A binder for this site on a phage tail assembly protein from Bradyrhizobium faced a mixed chemical problem. Strands and a neighbouring helix presented greasy side chains, which favor burial, among polar groups and acids, which are costly to bury without a partner. The structures and binding effects described here were all computed, and only experiments could confirm them.

The target sequence was: MSDTKFKLSKALQTHSGEVSELTLKEPTARLFVAHGEPFKIRVITNADESQNVEYDFDNAKMVKFLAGMVEPKVDDLIIGGLRASDYLSLRMRAAEVIIGITGTDPTQPSAA

The starting nanobody was: EVQLVESGGGLVQAGGSLRLSCVASGIDHLSPQMAWYRQPPGNERDWVATIFGRLPLYADSVKGRFTVSRDNAKNTLYLQMNSLEPEDTATYYCWDDLRKIWGQGTLVTVSS

Predicted starting complex, target first:
């Protein structure tokens, strides 16, 4: 369960034509080595003792990660041209893939 | 339309166990961060547990007795409650942190 499909609200124009749906793949270690961490997480303890986790995104790195995670392949320049609402939703879906929510232990590598 | 539906509540004797389920419908995957809360009779809603990916966080009052888990393939969040005490009597609610929605609740009554 490593593939996540994401429908765009506005199609991207690419060299291969219009793309209205992207598939997010788990990143390889190479993306982390090349770009560093695209986000950090923090555990927050609230006044009522409840705990939750918050994201702190680095959007420049996130765009690089998305370019390395999506099929069909689109580069970071094209990713940067997404509608803001599509980008913000897509980065959240990518973060979910990175932490392994869709199927497995966050530390487990992508299955082939 | 996204809905969370809890189940598994009921009457149980002190020292017993129950497993609660929260099934999410209208979505293709659970949010990265999900939580359980409970509302004892006549009291405010208290945090019980949060799960972020596979990382559980627990209130001190339930550590060692309750286990939160998720099954992404079934879009289901679980709460395994062991060694139940009368003080655990409450309506238990599922919380989706990304979507900011509550389930309807399931009543757990622990008799002495």
């Amino acid at each position: 369960m490593s593939d996540t499909k994401f429908k765009l609200s506005k199609a991207l124009q690419t060299h291969s034509g219009e793309v209205s749906e992207l598939t997010l793949k788990e990143p390889t270690a190479r993306l982390f080595v090349a770009h560093g961490e695209p986000f950090k997480i923090r555990v927050i303890t609230n006044a009522d003792e409840s705990q939750n986790v918050e994201y702190d995104f680095d959007n420049a790195k996130m765009v690089k990660f998305l370019a390395g995670m999506v099929e069909p392949k689109v580069d970071d320049l094209i990713i940067g041209g997404l509608r803001a609402s599509d980008y913000l939703s897509l980065r959240m879906r990518a973060a979910e893939v990175i932490i392994g929510i869709t199927g497995t232990d966050p530390t487990q590598p992508s299955a082939a | 339309e996204v809905q969370l539906v809890e189940s598994g509540g009921g009457l149980v004797q002190a020292g017993g166990s129950l497993r609660l389920s929260c099934v999410a419908s209208g979505i293709d995957h659970l949010s990265p961060q999900m939580a359980w809360y409970r509302q004892p009779p006549g009291n405010e809603r208290d945090w019980v547990a949060t799960i972020f990916g596979r990382l559980p966080l627990y209130a001190d009052s339930v550590k060692g007795r309750f286990t939160v888990s998720r099954d992404n393939a079934k879009n289901t969040l679980y709460l395994q409650m062991n060694s139940l005490e009368p003080e655990d009597t409450a309506t238990y609610y599922c919380w989706d942190d990304l979507r900011k929605i509550w389930g309807q609740g399931t009543l757990v009554t622990v008799s002495s």

Residues are numbered sequentially along each chain, without an antibody numbering scheme. Each step made one or more swaps in the incumbent, the best design up to that point, and was judged against it.

The first step, L98V in CDR3, was predicted to be tolerated, with little change in binding. Leucine had rested against the target's helical M92, whereas the shorter valine made no lasting contact and the pose shifted. That contact seemed dispensable in this setting, but with no gain the starting design remained the incumbent.

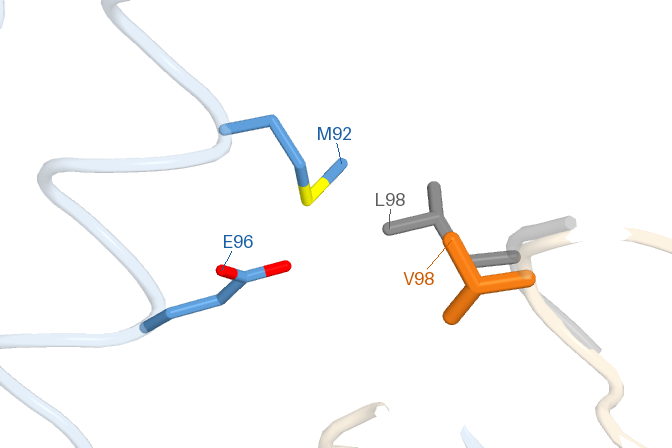
L98V is shown near target M92 and E96, with the old side chain gray, the new one orange and target residues blue. Only one of the repeated predictions is pictured each time, with dashes for its possible hydrogen bonds; the text counts only contacts that most of the models share.

P32A in CDR1 was predicted to boost binding. Proline had only packed against target E96; alanine kept that contact and added a hydrogen bond to it through the binder's backbone. Proline lacks an amide hydrogen, so replacing it probably freed a donor for the acid. The swap was carried forward.

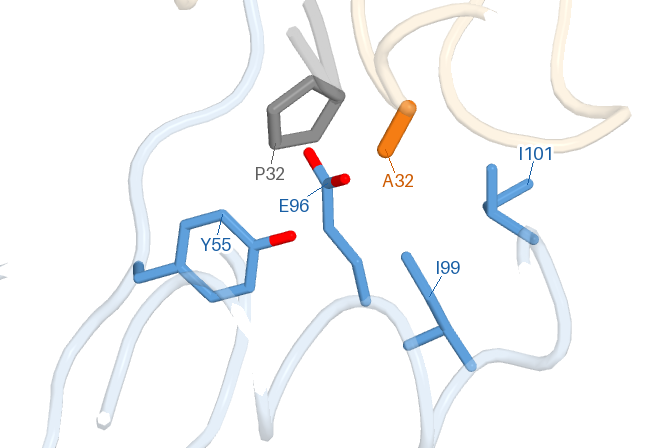
P32A is shown with target Y55, E96, I99 and I101.

Combining F52W in CDR2 with D97F in CDR3 gave a better predicted binder. Tryptophan kept phenylalanine's packing against target I41, V53, Y55 and I99 and added a hydrogen bond to Y55, as its ring NH allows. The binder's D97 had made no stable contact, while F97 lay against target N52. Either swap or both could have supplied the gain, and both entered the incumbent.

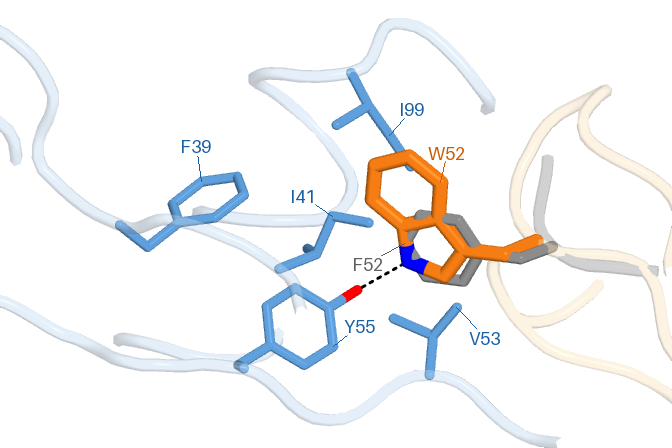
F52W is shown with target F39, I41, V53, Y55 and I99.

With W52V, predicted binding was weaker. Of tryptophan's partners, valine reached only target V53, and the hydrogen bond to Y55 disappeared. The pose shifted, with binder A32 gaining packing on target E96 and binder H29 losing its hydrogen bond to that acid. A small side chain apparently could not cover this broad hydrophobic patch, so W52 stayed.

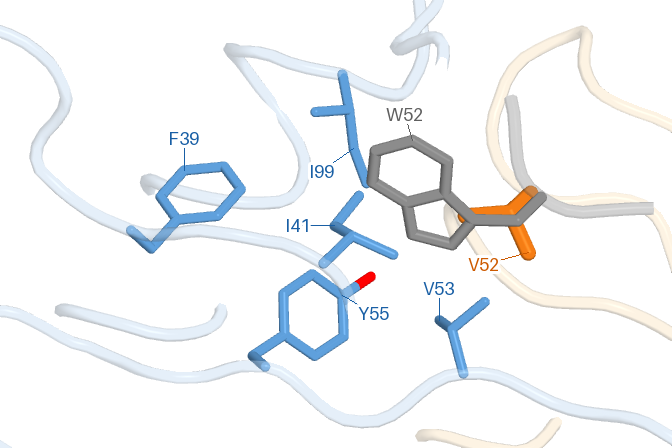
W52V is shown with target F39, I41, V53, Y55 and I99.

H29F in CDR1 was predicted to be severely damaging. Histidine had hydrogen-bonded to target E96 and touched T102, but the variant could not be placed reliably on the target. Phenylalanine keeps a ring while giving up its polar nitrogens, which may have mattered beside an acid.

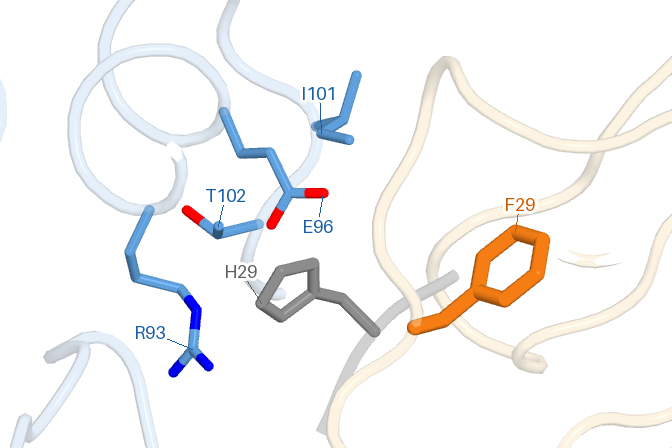
H29F, laid onto the earlier design's pose, is shown with target R93, E96, I101 and T102.

The next variant, Q33Y in CDR1, was expected to be a far weaker binder. Glutamine had lain against target N52 and V53 and hydrogen-bonded to the V53 backbone. Tyrosine yielded no convincing complex, perhaps because its rigid ring could not copy the flexible amide's approach to the strand.

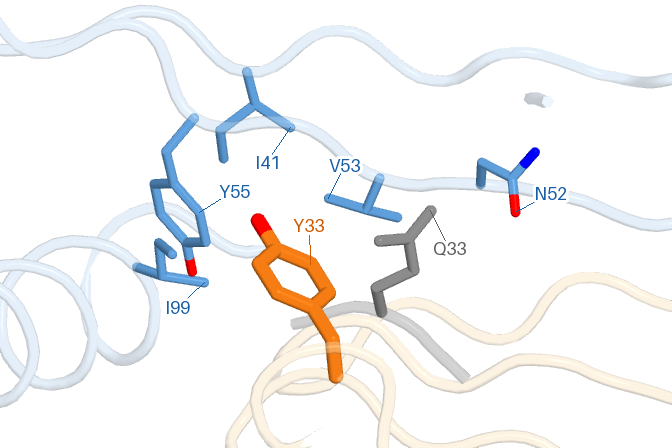
Q33Y is shown with target I41, N52, V53, Y55 and I99.

L57Q in CDR2 was predicted to diminish binding sharply. Leucine had covered target V43 and Q51, and with glutamine no dependable binding mode emerged. A polar amide was presumably a poor substitute for hydrocarbon against the valine.

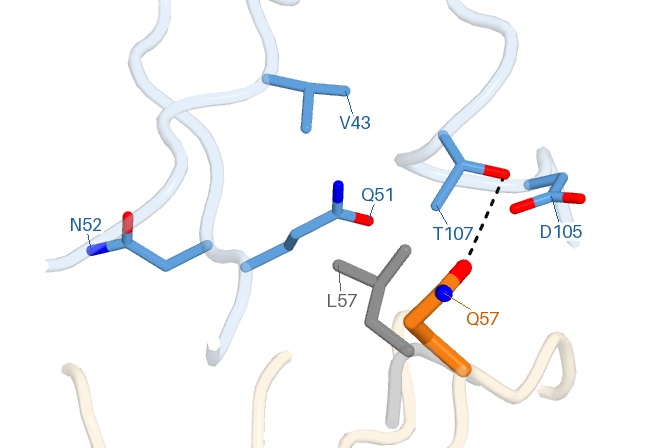
L57Q is shown with target V43, Q51, N52, D105 and T107.

Q33W made a much poorer predicted binder. Glutamine's fit along target N52 and V53 gave way to an uncertain placement. Tryptophan can donate a hydrogen bond, but its bulky ring probably could not present that donor where the amide had.

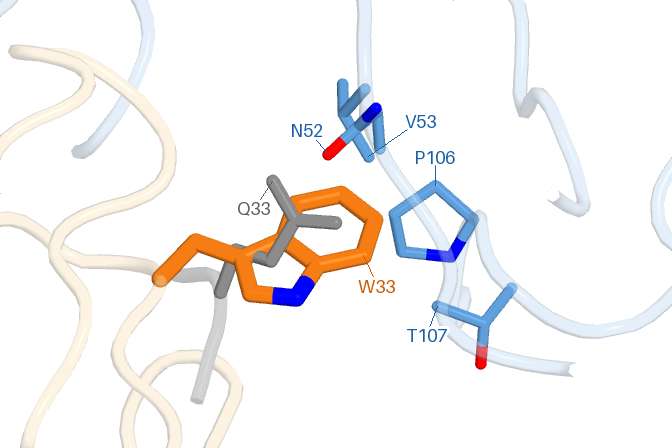
Q33W is shown with target N52, V53, P106 and T107.

Predicted binding was also far weaker after T50V in CDR2. Threonine had hydrogen-bonded to the backbone of target Q51, and the valine variant found no trustworthy pose. Because valine has nearly the same shape, with a methyl replacing the hydroxyl, the comparison pointed to that hydrogen bond as important.

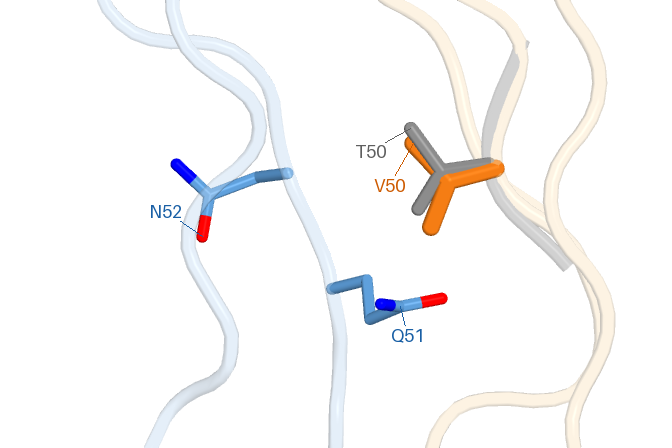
T50V, laid onto the earlier design's pose, is shown with target Q51 and N52.

S31D in CDR1 left predicted binding about the same. Serine had only grazed target E96 and I101. Aspartate brought a negative charge close to E96, the pose shifted, and binder H29 lost its hydrogen bond to that residue. The contacts did not explain why this cost so little. The incumbent kept serine.

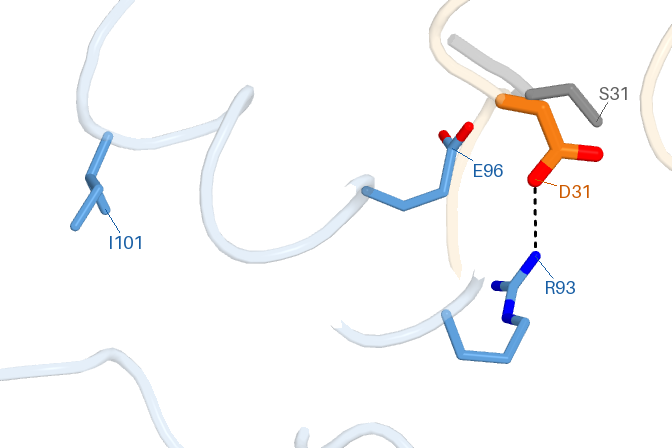
S31D is shown with target R93, E96 and I101.

H29V was predicted to diminish binding greatly. In place of histidine's contacts with target E96 and T102, there was no credible complex to inspect. Both nonpolar replacements had now fared badly, yet S31D had shed the hydrogen bond with little effect, so histidine's shape or its influence on the loop may also have counted.

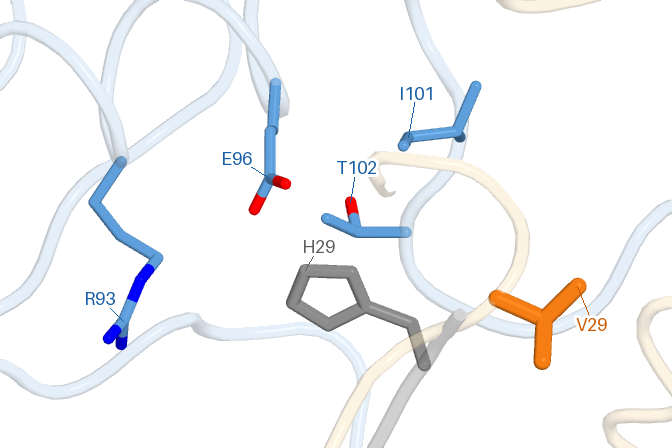
H29V, laid onto the earlier design's pose, is shown with target R93, E96, I101 and T102.

Q33L was expected to give a much weaker binder, and its position on the target was unresolved. Leucine is close to glutamine in size but cannot hydrogen-bond through its side chain to the backbone of target V53. Excess bulk was therefore unlikely to be the only problem at this position.

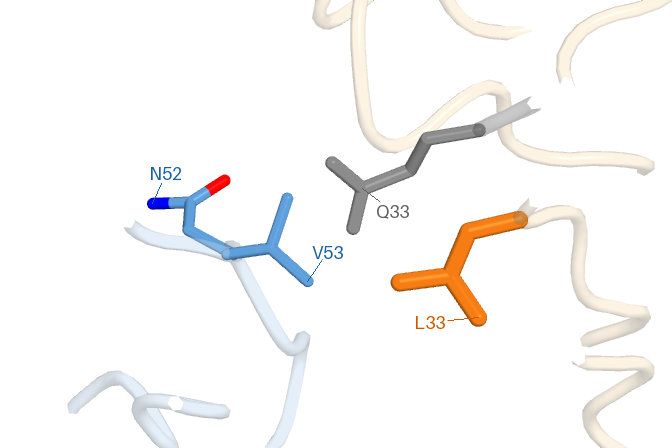
Q33L is shown with target N52 and V53.

Q33E was predicted to be highly damaging. Glutamate retained the packing on target N52 and V53 and a hydrogen bond to the V53 backbone, although binder H29 lost its bond to target E96. These contacts hardly accounted for so large a decline. One possibility was the cost of burying a charge where a neutral amide had been.

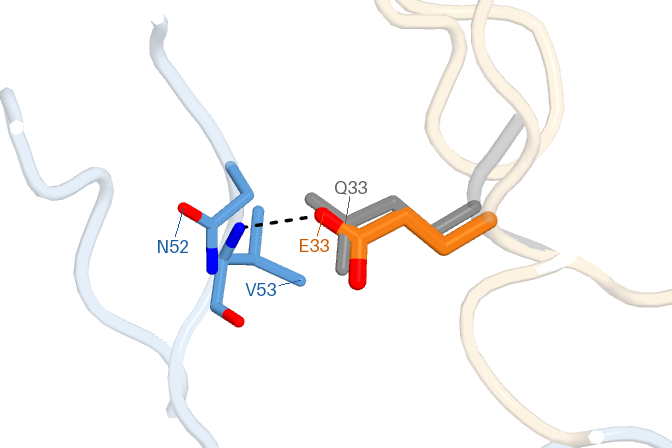
Q33E is shown with target N52 and V53.

Together, A32V and L98F produced a poorer predicted binder. Valine packed on target E96 and I101 but lacked alanine's backbone hydrogen bond, while phenylalanine added target S89 to leucine's contact with M92. The pose shifted and binder T50 met target N52. The extra packing may not have repaid the lost bond, though neither swap could be blamed alone.

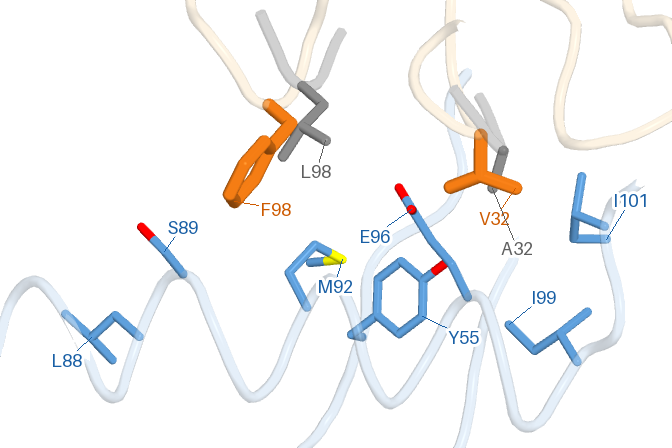
A32V and L98F are shown with target S89, M92, E96 and I101.

After A32Y, predicted binding was far weaker. Alanine had held its backbone within bonding distance of target E96, whereas tyrosine left the complex poorly defined. A large ring probably prevented so close an approach.

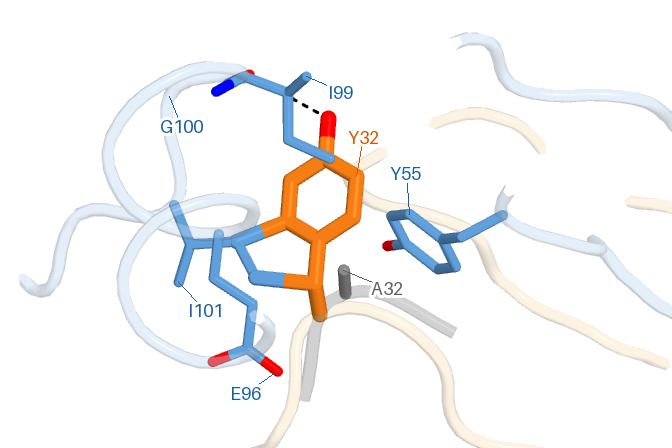
A32Y is shown with target Y55, E96, I99, G100 and I101.

G53V in CDR2 was predicted to be advantageous. Glycine had scarcely reached target I99 and I101, while valine packed against I101, plausibly filling a hydrophobic gap. Binder T50 and L57 both gained contact with target N52. The gain came even though binder H29 lost its hydrogen bond to target E96 and binder W52 its packing on target Y55. This variant became the incumbent.

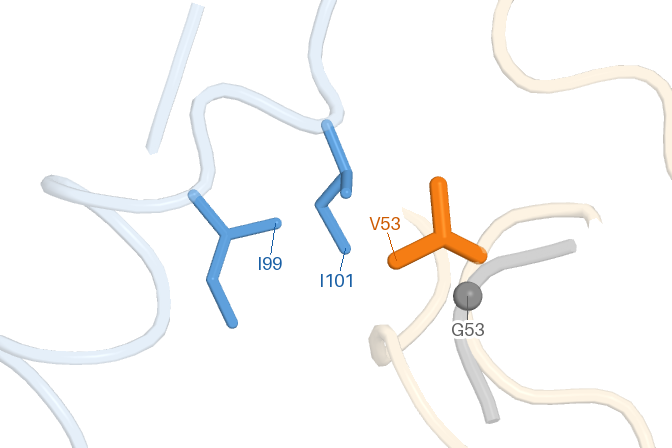
G53V is shown with target I99 and I101.

L57S gave a far poorer predicted binder. Leucine now spanned target V43, Q51 and N52, and serine supported no reliable pose. Like glutamine, this smaller polar residue suggested that the position needed a substantial nonpolar surface.

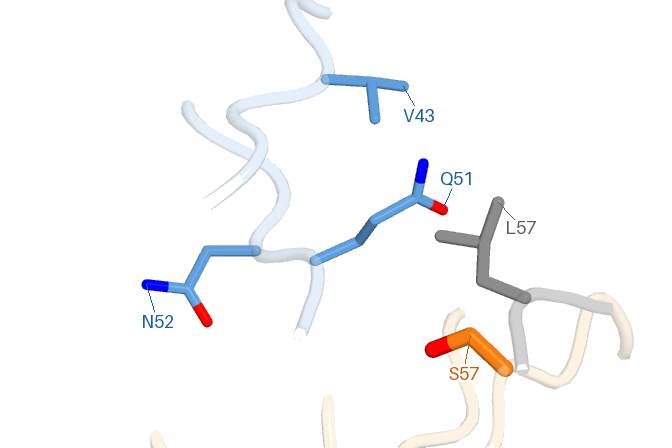
L57S is shown with target V43, Q51 and N52.

The pair S31M and L98F was predicted to diminish binding. Methionine packed on target E96, which serine had merely brushed. Phenylalanine kept target M92 but exchanged leucine's contact with E96 for one with S89, and binder R99 lost a salt bridge to target D3. That loss may have contributed. L98F had appeared in both weaker pairs but never alone, so its role remained uncertain.

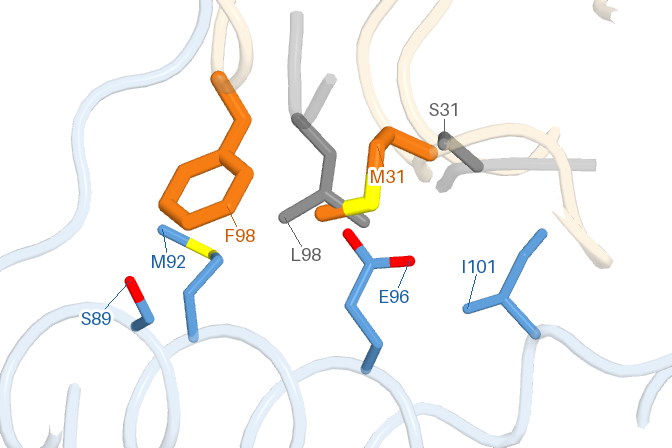
S31M and L98F are shown with target S89, M92, E96 and I101.

D28H in CDR1 was predicted to be tolerated, without a clear gain. Aspartate had touched target S2 and D3, close to the latter's like charge; histidine touched M1 and S2 instead. Relieving the repulsion may have meant little at a chain end, where residues are often mobile. The incumbent was retained.

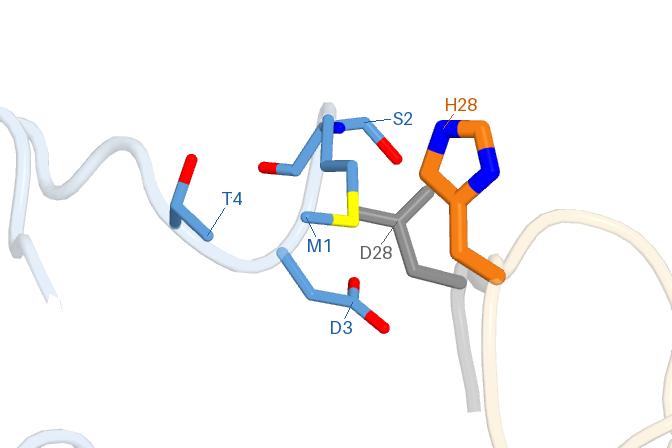
D28H is shown with target M1, S2, D3 and T4.

The best design overall carried P32A, F52W, G53V and D97F. It had a confidently modelled interface and was expected to be a far stronger binder than the starting nanobody.

Its sequence was: EVQLVESGGGLVQAGGSLRLSCVASGIDHLSAQMAWYRQPPGNERDWVATIWVRLPLYADSVKGRFTVSRDNAKNTLYLQMNSLEPEDTATYYCWDFLRKIWGQGTLVTVSS

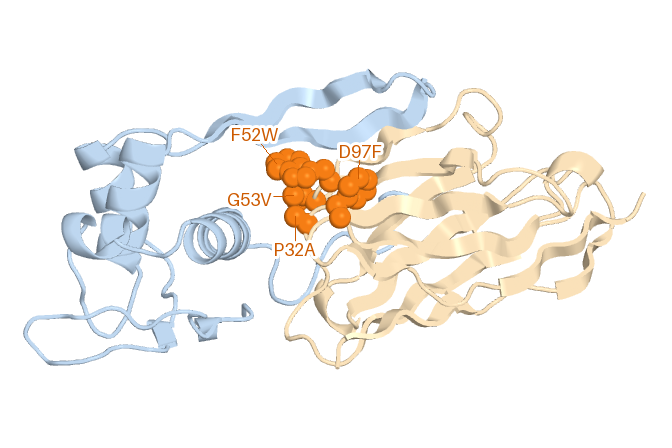
The final complex is shown with the target pale blue, the binder pale orange and the side chains that differ from the start as orange spheres.

For this target, the predictions favored nonpolar cover for the greasy surfaces: a large aromatic at binder position 52 over target I41, V53 and I99, valine at binder 53 against target I101, and leucine at binder 57 against target V43. The exposed strand backbone was best served by neutral polar partners, binder Q33 for target V53 and binder T50 for target Q51. Near target E96, the preferred binder residues were H29 and a small A32 with a free backbone NH. Binder F97 against target N52 belonged to a favorable pair, while binder positions 28, 31 and 98 each accepted a swap without benefit. The changes to avoid were bulk at binder position 32, nonpolar residues at 29 or 50, a small side chain at 52, polar ones at 57, and aromatic, aliphatic or acidic replacements for Q33.